The target was a Rho guanine nucleotide exchange factor from Anaerovibrio, possibly just one domain of it.

Target sequence: MYKVKVVTSGFQKDLKGKREKVAHLAEGQYHFRNNKHYVKYNDSDLDKENVIATTIKTDGGKLTIFRRGAVDTEMIFLHGEMTHTSYHTPYGPMELEINTRQLEINMDEVGGQGEIDLFYDLAVNGSPVGEYELHIKISNAGK

Starting nanobody, numbered sequentially along the chain: QVQLQESGGGLVQPGGSLRLSCAASGTTSGGAFMGWYRQAPGKERELVASIFIDGSKKYAESVEGRFTISRDNVKNTLYLQMNSLKPEDTAMYYCRDRVSNSWGQGTQVTVSS

Folding the sequences together gives this model.
């Protein structure tokens, strides 16, 4: 178990194809267990009242991202594959279709370090909503 | 079928704050894919902030650190907290649901002394 810094940056194309960059830095914890990498960290609003607990889980080929907040989500990514997820939300049932165009996972089993690069398309209840990039960098913060 | 109604705009002095609300009603799968846009006179509509179902938030560079997007999933309401307002933030602000490609009618924000 290591304390880590988690840097995430995301890109999303709008209707005009313009990429909008977002970056986020968090402190979290890294675990390696049963041949899987786990990274856990929290996001919060500026006022600290809306905490979203995030767990990144991967075996090096499959990436699963869990988020726990006002809406719990689970997104599953497999390079070159389409995955489907359904769950209940305050907005009713939601069907996610995730087309993983590219997934690269480079995790250091010993050091609590790694890099994940992900490119995917998302559709919700059959309606395309966009193309997304997610880049995650994990570095040892000591201890 | 999605209806979006913005509120909370008004006249405020530079350095002031406002909180915009967007009430969504009707059938939406898209409370998770909503955002705030703005349009100043003579300019194109631009993204201000958006939120994704996994909790990811995106901000235009010009508002980062000053504006905060948030969502109340129980009330199906999207918020934009705007702090340290500047005259260049003067615009009509619109709520959008990306899944249905629905827009609200907008709420005017005017930052002037």
């Amino acid at each position: 178990m290591y304390k880590v810094k988690v840097v995430t940056s995301g890109f999303q194309k709008d209707l005009k194809g313009k990429r909008e960059k977002v970056a986020h830095l968090a402190e979290g914890q890294y675990h390696f267990r049963n041949n899987k990498h786990y990274v856990k960290y929290n996001d919060s609003d500026l006022d600290k009242e809306n905490v979203i607990a995030t767990t990144i889980k991967t075996d090096g080929g499959k990436l699963t991202i869990f988020r726990r907040g006002a809406v719990d989500t689970e997104m599953i990514f497999l390079h070159g594959e389409m995955t489907h997820t359904s769950y209940h939300t305050p907005y009713g049932p939601m069907e996610l279709e995730i087309n993983t165009r590219q997934l690269e996972i480079n995790m250091d089993e010993v050091g609590g370090q790694g890099e994940i690069d992900l490119f995917y398309d998302l559709a919700v209840n059959g309606s395309p909503v966009g193309e997304y990039e997610l880049h995650i960098k994990i570095s040892n913060a000591g201890k | 079928q999605v209806q979006l109604q913005e509120s909370g705009g008004g006249l405020v002095q530079p350095g002031g704050s406002l909180r915009l609300s967007c009430a969504a009603s009707g059938t939406t799968s898209g409370g998770a894919f909503m955002g705030w846009y703005r349009q100043a006179p003579g300019k194109e509509r631009e993204l201000v902030a958006s939120i994704f179902i996994d909790g990811s938030k995106k901000y235009a560079e010009s508002v980062e650190g000053r504006f905060t997007i948030s969502r109340d999933n129980v009330k199906n309401t999207l918020y934009l907290q705007m702090n340290s307002l500047k005259p260049e933030d003067t615009a009509m602000y619109y709520c959008r649901d990306r899944v249905s490609n629905s827009w609200g009618q907008g709420t005017q924000v005017t930052v002037s002394s």

Every structure and binding outcome here was predicted by computation, and none came from an assay.

We begin with Ile53Phe + Lys58Tyr, both in the binder's CDR2. The starting nanobody had no reliable pose, so neither old residue had contacts to speak of. The predicted verdict was improved binding, and this candidate became the parent. Phe53 settled against the target's Thr73, Tyr87 and Leu96, and Tyr58 against its Val22. Aromatic rings plausibly suited these largely nonpolar surfaces, though we cannot divide the credit.

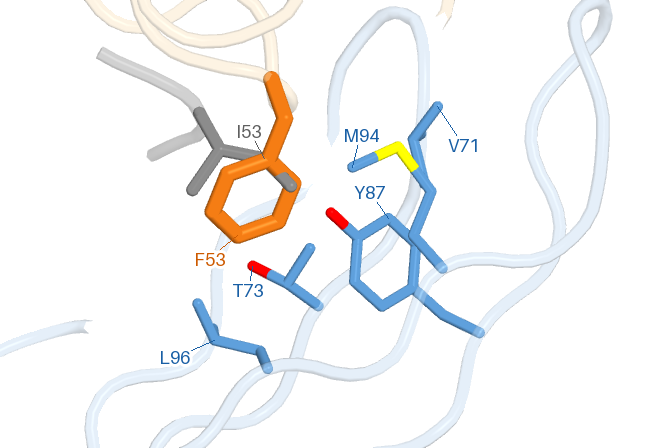
Ile53Phe near the target's Thr73, Tyr87 and Leu96, with the old side chain gray, the new one orange and target residues blue. Only one of the repeated predictions is pictured each time, with dashes for its possible hydrogen bonds; a bond that most other predictions lack is treated as absent in the text.

Next came Ser56Asp, at a CDR2 serine that touched and hydrogen-bonded to the target's Arg67. With aspartate installed, the nanobody was predicted to be a far inferior binder. No dependable pose remained. You might have expected a salt bridge, but the target's Asp43 was also nearby, and a carboxylate may have been repelled or too costly to bury.

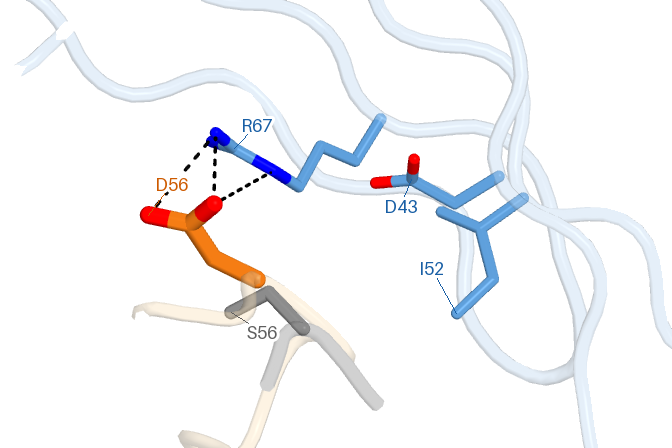
Ser56Asp beside the target's Asp43, Ile52 and Arg67.

Phe53Leu + Asn101Asp changed the ring lying on the target's Thr73, Tyr87 and Leu96, plus a CDR3 residue with no lasting contact. Engagement was predicted to be roughly preserved, and the parent stayed. Leu53 kept only Tyr87, Asp101 remained idle, and the binder's Phe33 picked up the target's Met94, perhaps compensating.

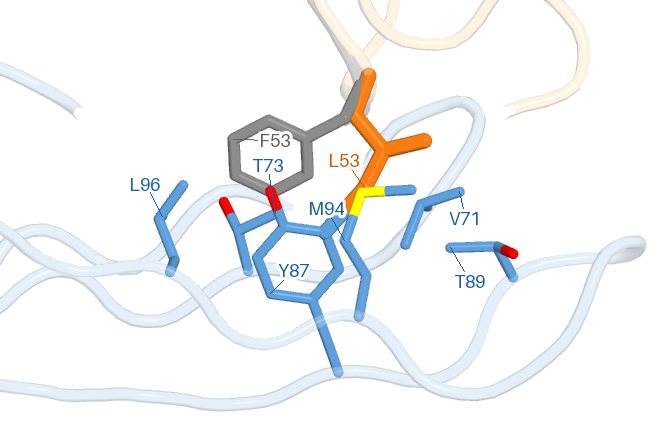
Phe53Leu among the target's Thr73, Tyr87 and Leu96.

Ser50Thr added a methyl group to the CDR2 serine that hydrogen-bonded to the target's Gln12. The computed verdict was reduced binding. Threonine only grazed Gln12, and the binder's Trp103 left the target's Leu15. The branch probably kept the hydroxyl from lining up with its partner.

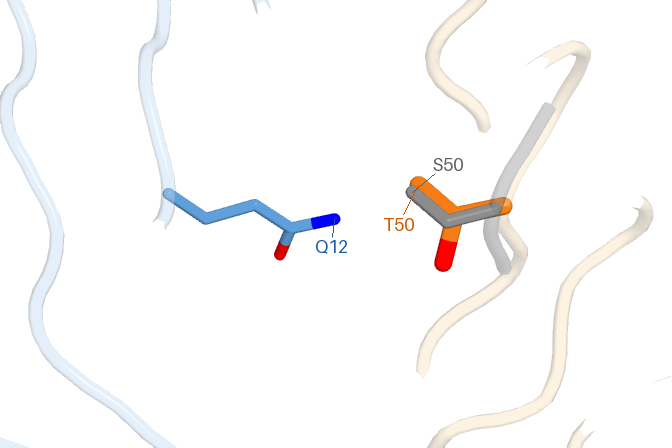
Ser50Thr next to the target's Gln12.

Now consider Phe53Val + Arg98Trp. Phe53 covered the patch around the target's Tyr87, while Arg98, in CDR3, hydrogen-bonded to the backbone of the target's Val129. With both installed, the model gave a far inferior binder. It could not be placed with confidence. Valine may have been too short, or tryptophan too bulky where arginine had been; the pair left that open.

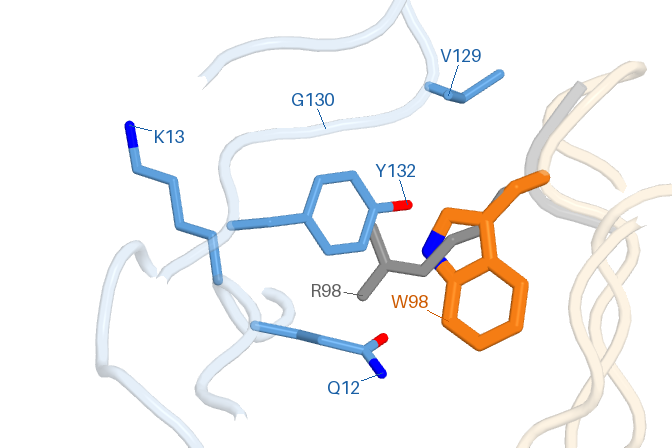
Arg98Trp, laid onto the parent's pose, near the target's Gln12, Val129 and Tyr132.

Thr28Val took us to CDR1, where the threonine had no steady hold on the target. Predicted engagement was essentially preserved, and the mutation was not kept. Val28 brushed the target's Tyr91, while the binder's Arg71 reached that same tyrosine and its Phe33 reached Met94. Position 28 seemed too peripheral to matter much.

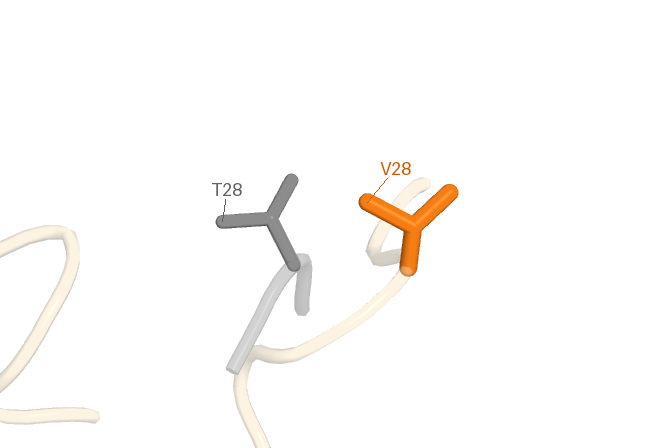
Thr28Val, with no target residue close enough to draw.

Asp54Ala trimmed a CDR2 side chain that rested against the target's Arg67 and Thr73. The modelled verdict was reduced binding. The pose became uncertain. An acid beside an arginine and a hydroxyl is a natural match, and alanine presumably gave up that complementarity.

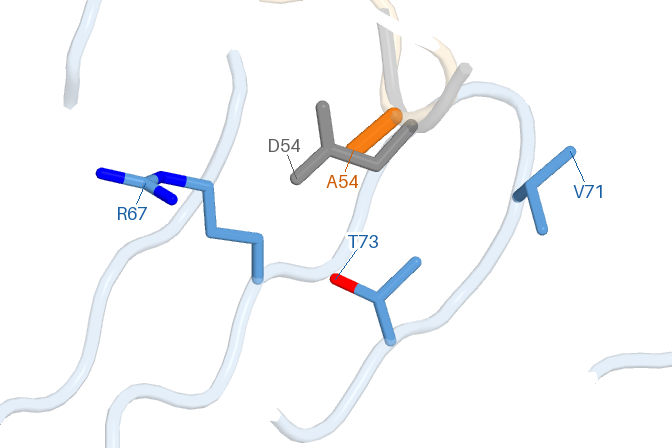
Asp54Ala near the target's Arg67, Val71 and Thr73.

Ser50Gly + Phe52Trp shrank one CDR2 residue and enlarged another. Ser50 had bonded to the target's Gln12, and Phe52 had leaned on its Tyr132. With the pair installed, the nanobody was predicted to be about an equivalent binder, so the parent stood.

Gly50 lost Gln12, but Trp52 spread across the target's Met75, Leu122 and Tyr132. The binder's Phe53 gained Val71 and Tyr91, its Lys57 paired with Asp47, and its Asp54 left Arg67. The added packing may have offset the missing hydrogen bond.

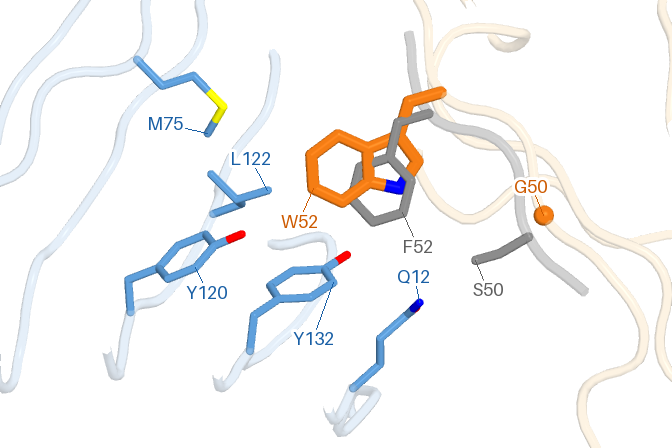
Phe52Trp + Ser50Gly with the target's Gln12, Met75, Leu122 and Tyr132.

Phe33Asn replaced a CDR1 ring nestled against the target's Leu122, Val124 and Val129. Engagement was expected to be impaired. No convincing pose emerged, probably because a small polar amide made poor cover for those hydrophobic side chains.

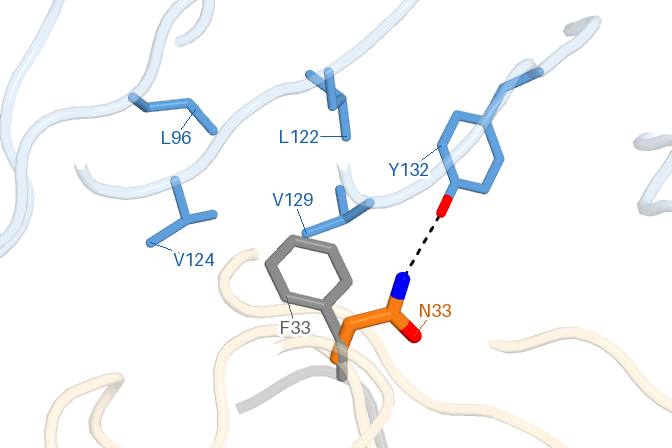
Phe33Asn facing the target's Leu122, Val124 and Val129.

Gly55Arg + Tyr59Ser involved light contacts in CDR2: Gly55 skimmed the target's Ile52, and Tyr59 its Lys21, Val22, Ala23 and Asp45. The predicted verdict was reduced binding. The nanobody no longer had a well-defined placement. Such faint contacts hardly explained that, though the loop may have needed glycine's flexibility.

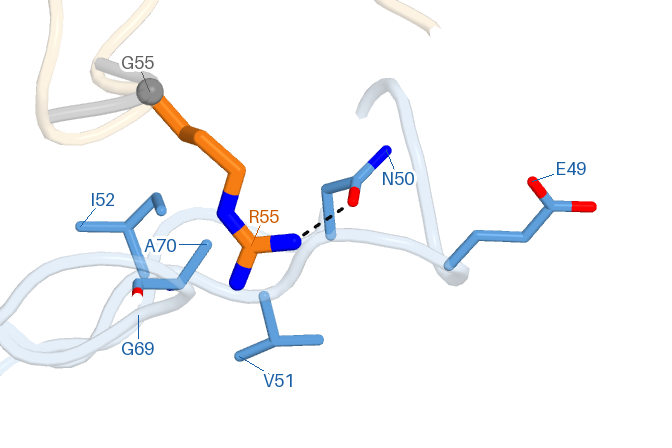
Gly55Arg near the target's Asn50, Ile52 and Ala70.

Ser50Val returned to the serine bonded to the target's Gln12. With valine installed, the computed result was an inferior binder. Val50 scarcely met Gln12. The binder's Phe33 gained Leu96, its Phe53 gained Val71, and its Asp54 exchanged Arg67 for a backbone hydrogen bond with Ala70. Apparently none of this made up for having a nonpolar branch in place of the hydroxyl.

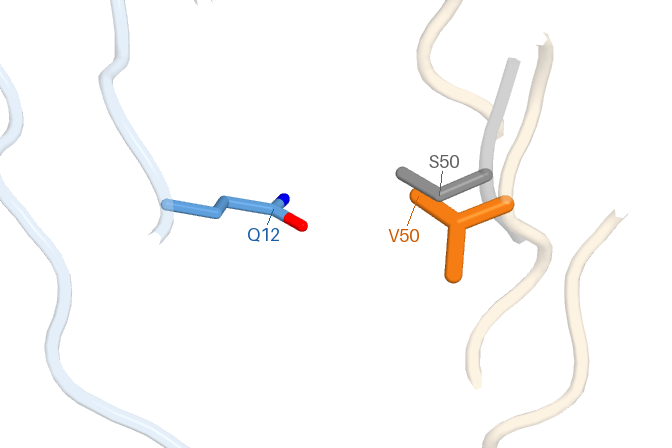
Ser50Val next to the target's Gln12.

Tyr59Pro altered the tyrosine that lightly touched the target's Lys21 through Ala23, and Asp45. Engagement was predicted to be about preserved, and the parent was retained. Proline still skimmed Lys21 through Ala23, although the binder's Asp54 slipped off Arg67. The ring at 59 therefore looked dispensable here.

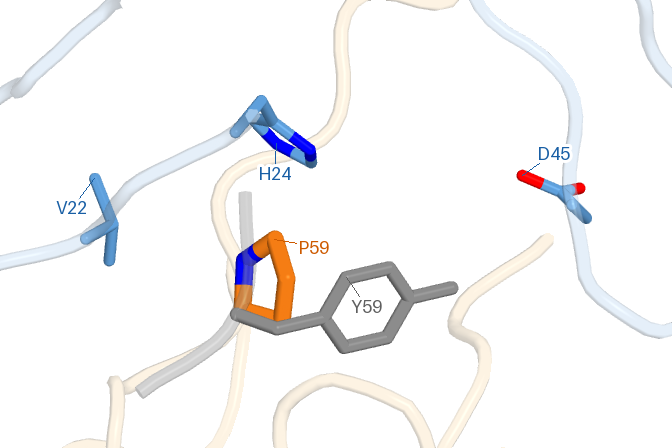
Tyr59Pro beside the target's Val22, His24 and Asp45.

Ser56Ala removed the hydroxyl from the serine that touched and hydrogen-bonded to the target's Arg67. The computed verdict was greatly improved binding, and this became the parent.

Ala56 still lay against Arg67, but the pose shifted. The binder's framework Tyr37 now contacted and hydrogen-bonded to the target's Glu20, and its Tyr58 reached Leu134. Gone were the salt bridge from the binder's Lys57 to Asp45, the bond from its Arg98 to Val129, and the contact from its Trp103 to Leu15. Taken with the aspartate result, this suggested that a small nonpolar residue at 56 let the nanobody seat better.

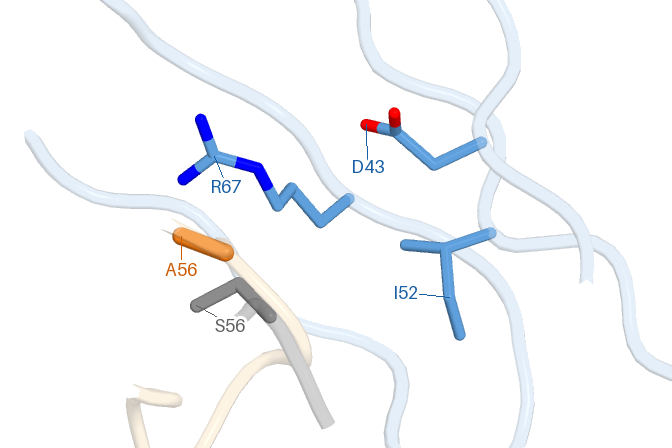
Ser56Ala beside the target's Asp43, Ile52 and Arg67.

Tyr58Ile changed a residue that now spanned the target's Thr8, Val22, His24 and Leu134. With isoleucine installed, we had a predicted inferior binder. Ile58 reached only Val22 and Ala23. The binder's Ser50 lost its bond to Gln12 and its Tyr37 stopped packing against Glu20, while new contacts formed with the target's Lys18, Thr73 and Met75. The long, flat ring had probably bridged a surface that isoleucine could not.

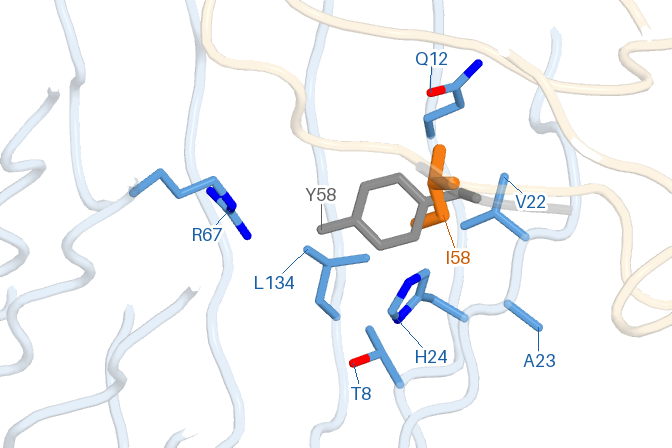
Tyr58Ile among the target's Thr8, Val22, His24 and Leu134.

Ser50Ala took the hydroxyl from the serine that still bonded to the target's Gln12. Modelled engagement was severely impaired. No trustworthy pose was found. Since alanine adds no bulk, the lost hydrogen bond was the likely cause. Glycine had been tolerated here, but only alongside Trp52 and in an earlier parent.

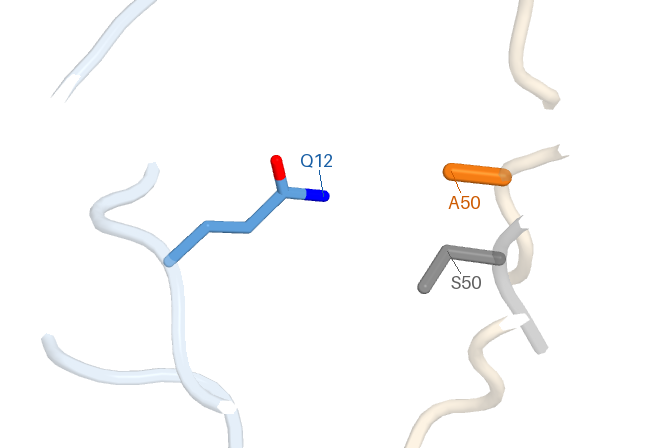
Ser50Ala next to the target's Gln12.

Arg96Tyr replaced a CDR3 arginine that formed a salt bridge with the target's Asp14. The predicted verdict was sharply reduced binding. Tyr96 lay against the target's Leu15, and the binder's Tyr37 and Ser50 lost their bonds to Glu20 and Gln12. Its Phe33 gained Leu96, and its Lys57 and Arg98 recovered their earlier partners. The charge pair seemed to have helped hold the shifted pose.

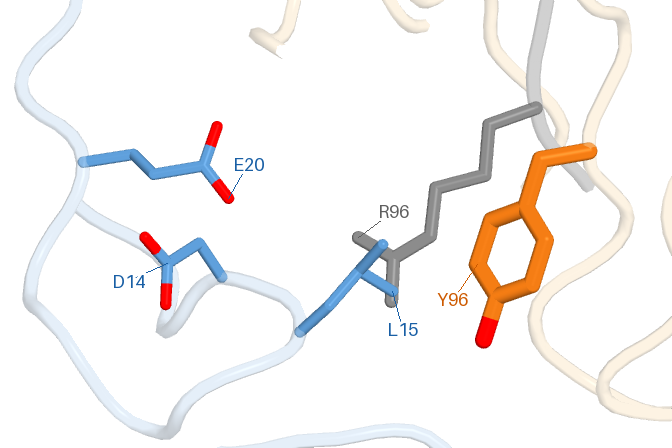
Arg96Tyr near the target's Asp14, Leu15 and Glu20.

Ala32Val enlarged a CDR1 residue that made no consistent contact. With valine installed, the nanobody was predicted to be a superior binder, and the mutation was kept. Val32 reached the target's Met94 and Val124, probably filling space at the edge of the hydrophobic patch.

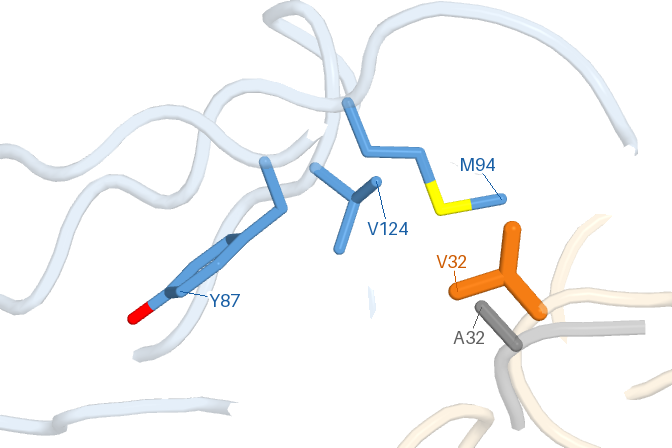
Ala32Val near the target's Tyr87, Met94 and Val124.

That candidate, Ala32Val + Ile53Phe + Ser56Ala + Lys58Tyr, was the best overall, with a confidently modelled interface and far better predicted binding than the start.

Final sequence: QVQLQESGGGLVQPGGSLRLSCAASGTTSGGVFMGWYRQAPGKERELVASIFFDGAKYYAESVEGRFTISRDNVKNTLYLQMNSLKPEDTAMYYCRDRVSNSWGQGTQVTVSS

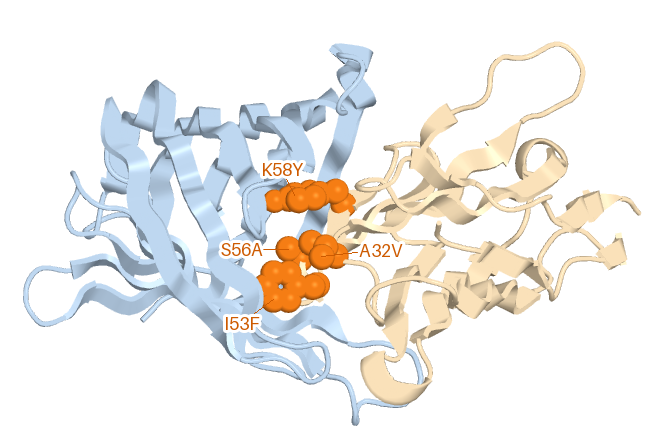
The final complex, with the target pale blue, the binder pale orange and the side chains that differ from the start as orange spheres.

So what did this target want? The predictions favored hydrophobic cover for its strands. In the final model, the binder's Val32 met Met94 and Val124, its Phe33 met Val129 and Tyr132, and its Phe52 met Leu96, Leu122 and Val124. Its Phe53 filled the patch around Tyr87, although leucine had been tolerated in one pairing. Position 58 favored tyrosine, stretching from the target's Val22 and His24 to Leu134.

Around that core, the predictions favored specific polar partners: serine at 50 for the target's Gln12, aspartate at 54 for its Arg67 and Thr73, and arginine at 96 for its Asp14 and Glu20. The binder's Tyr37 and Arg98 also engaged Glu20. Position 56 did best small and nonpolar, even at the cost of a hydrogen bond, while 28 and 59 looked more forgiving.

The predictions argued against an acid at 56, a small polar residue at 33, isoleucine at 58, removing the charge at 54 or 96, and replacing Ser50 on its own.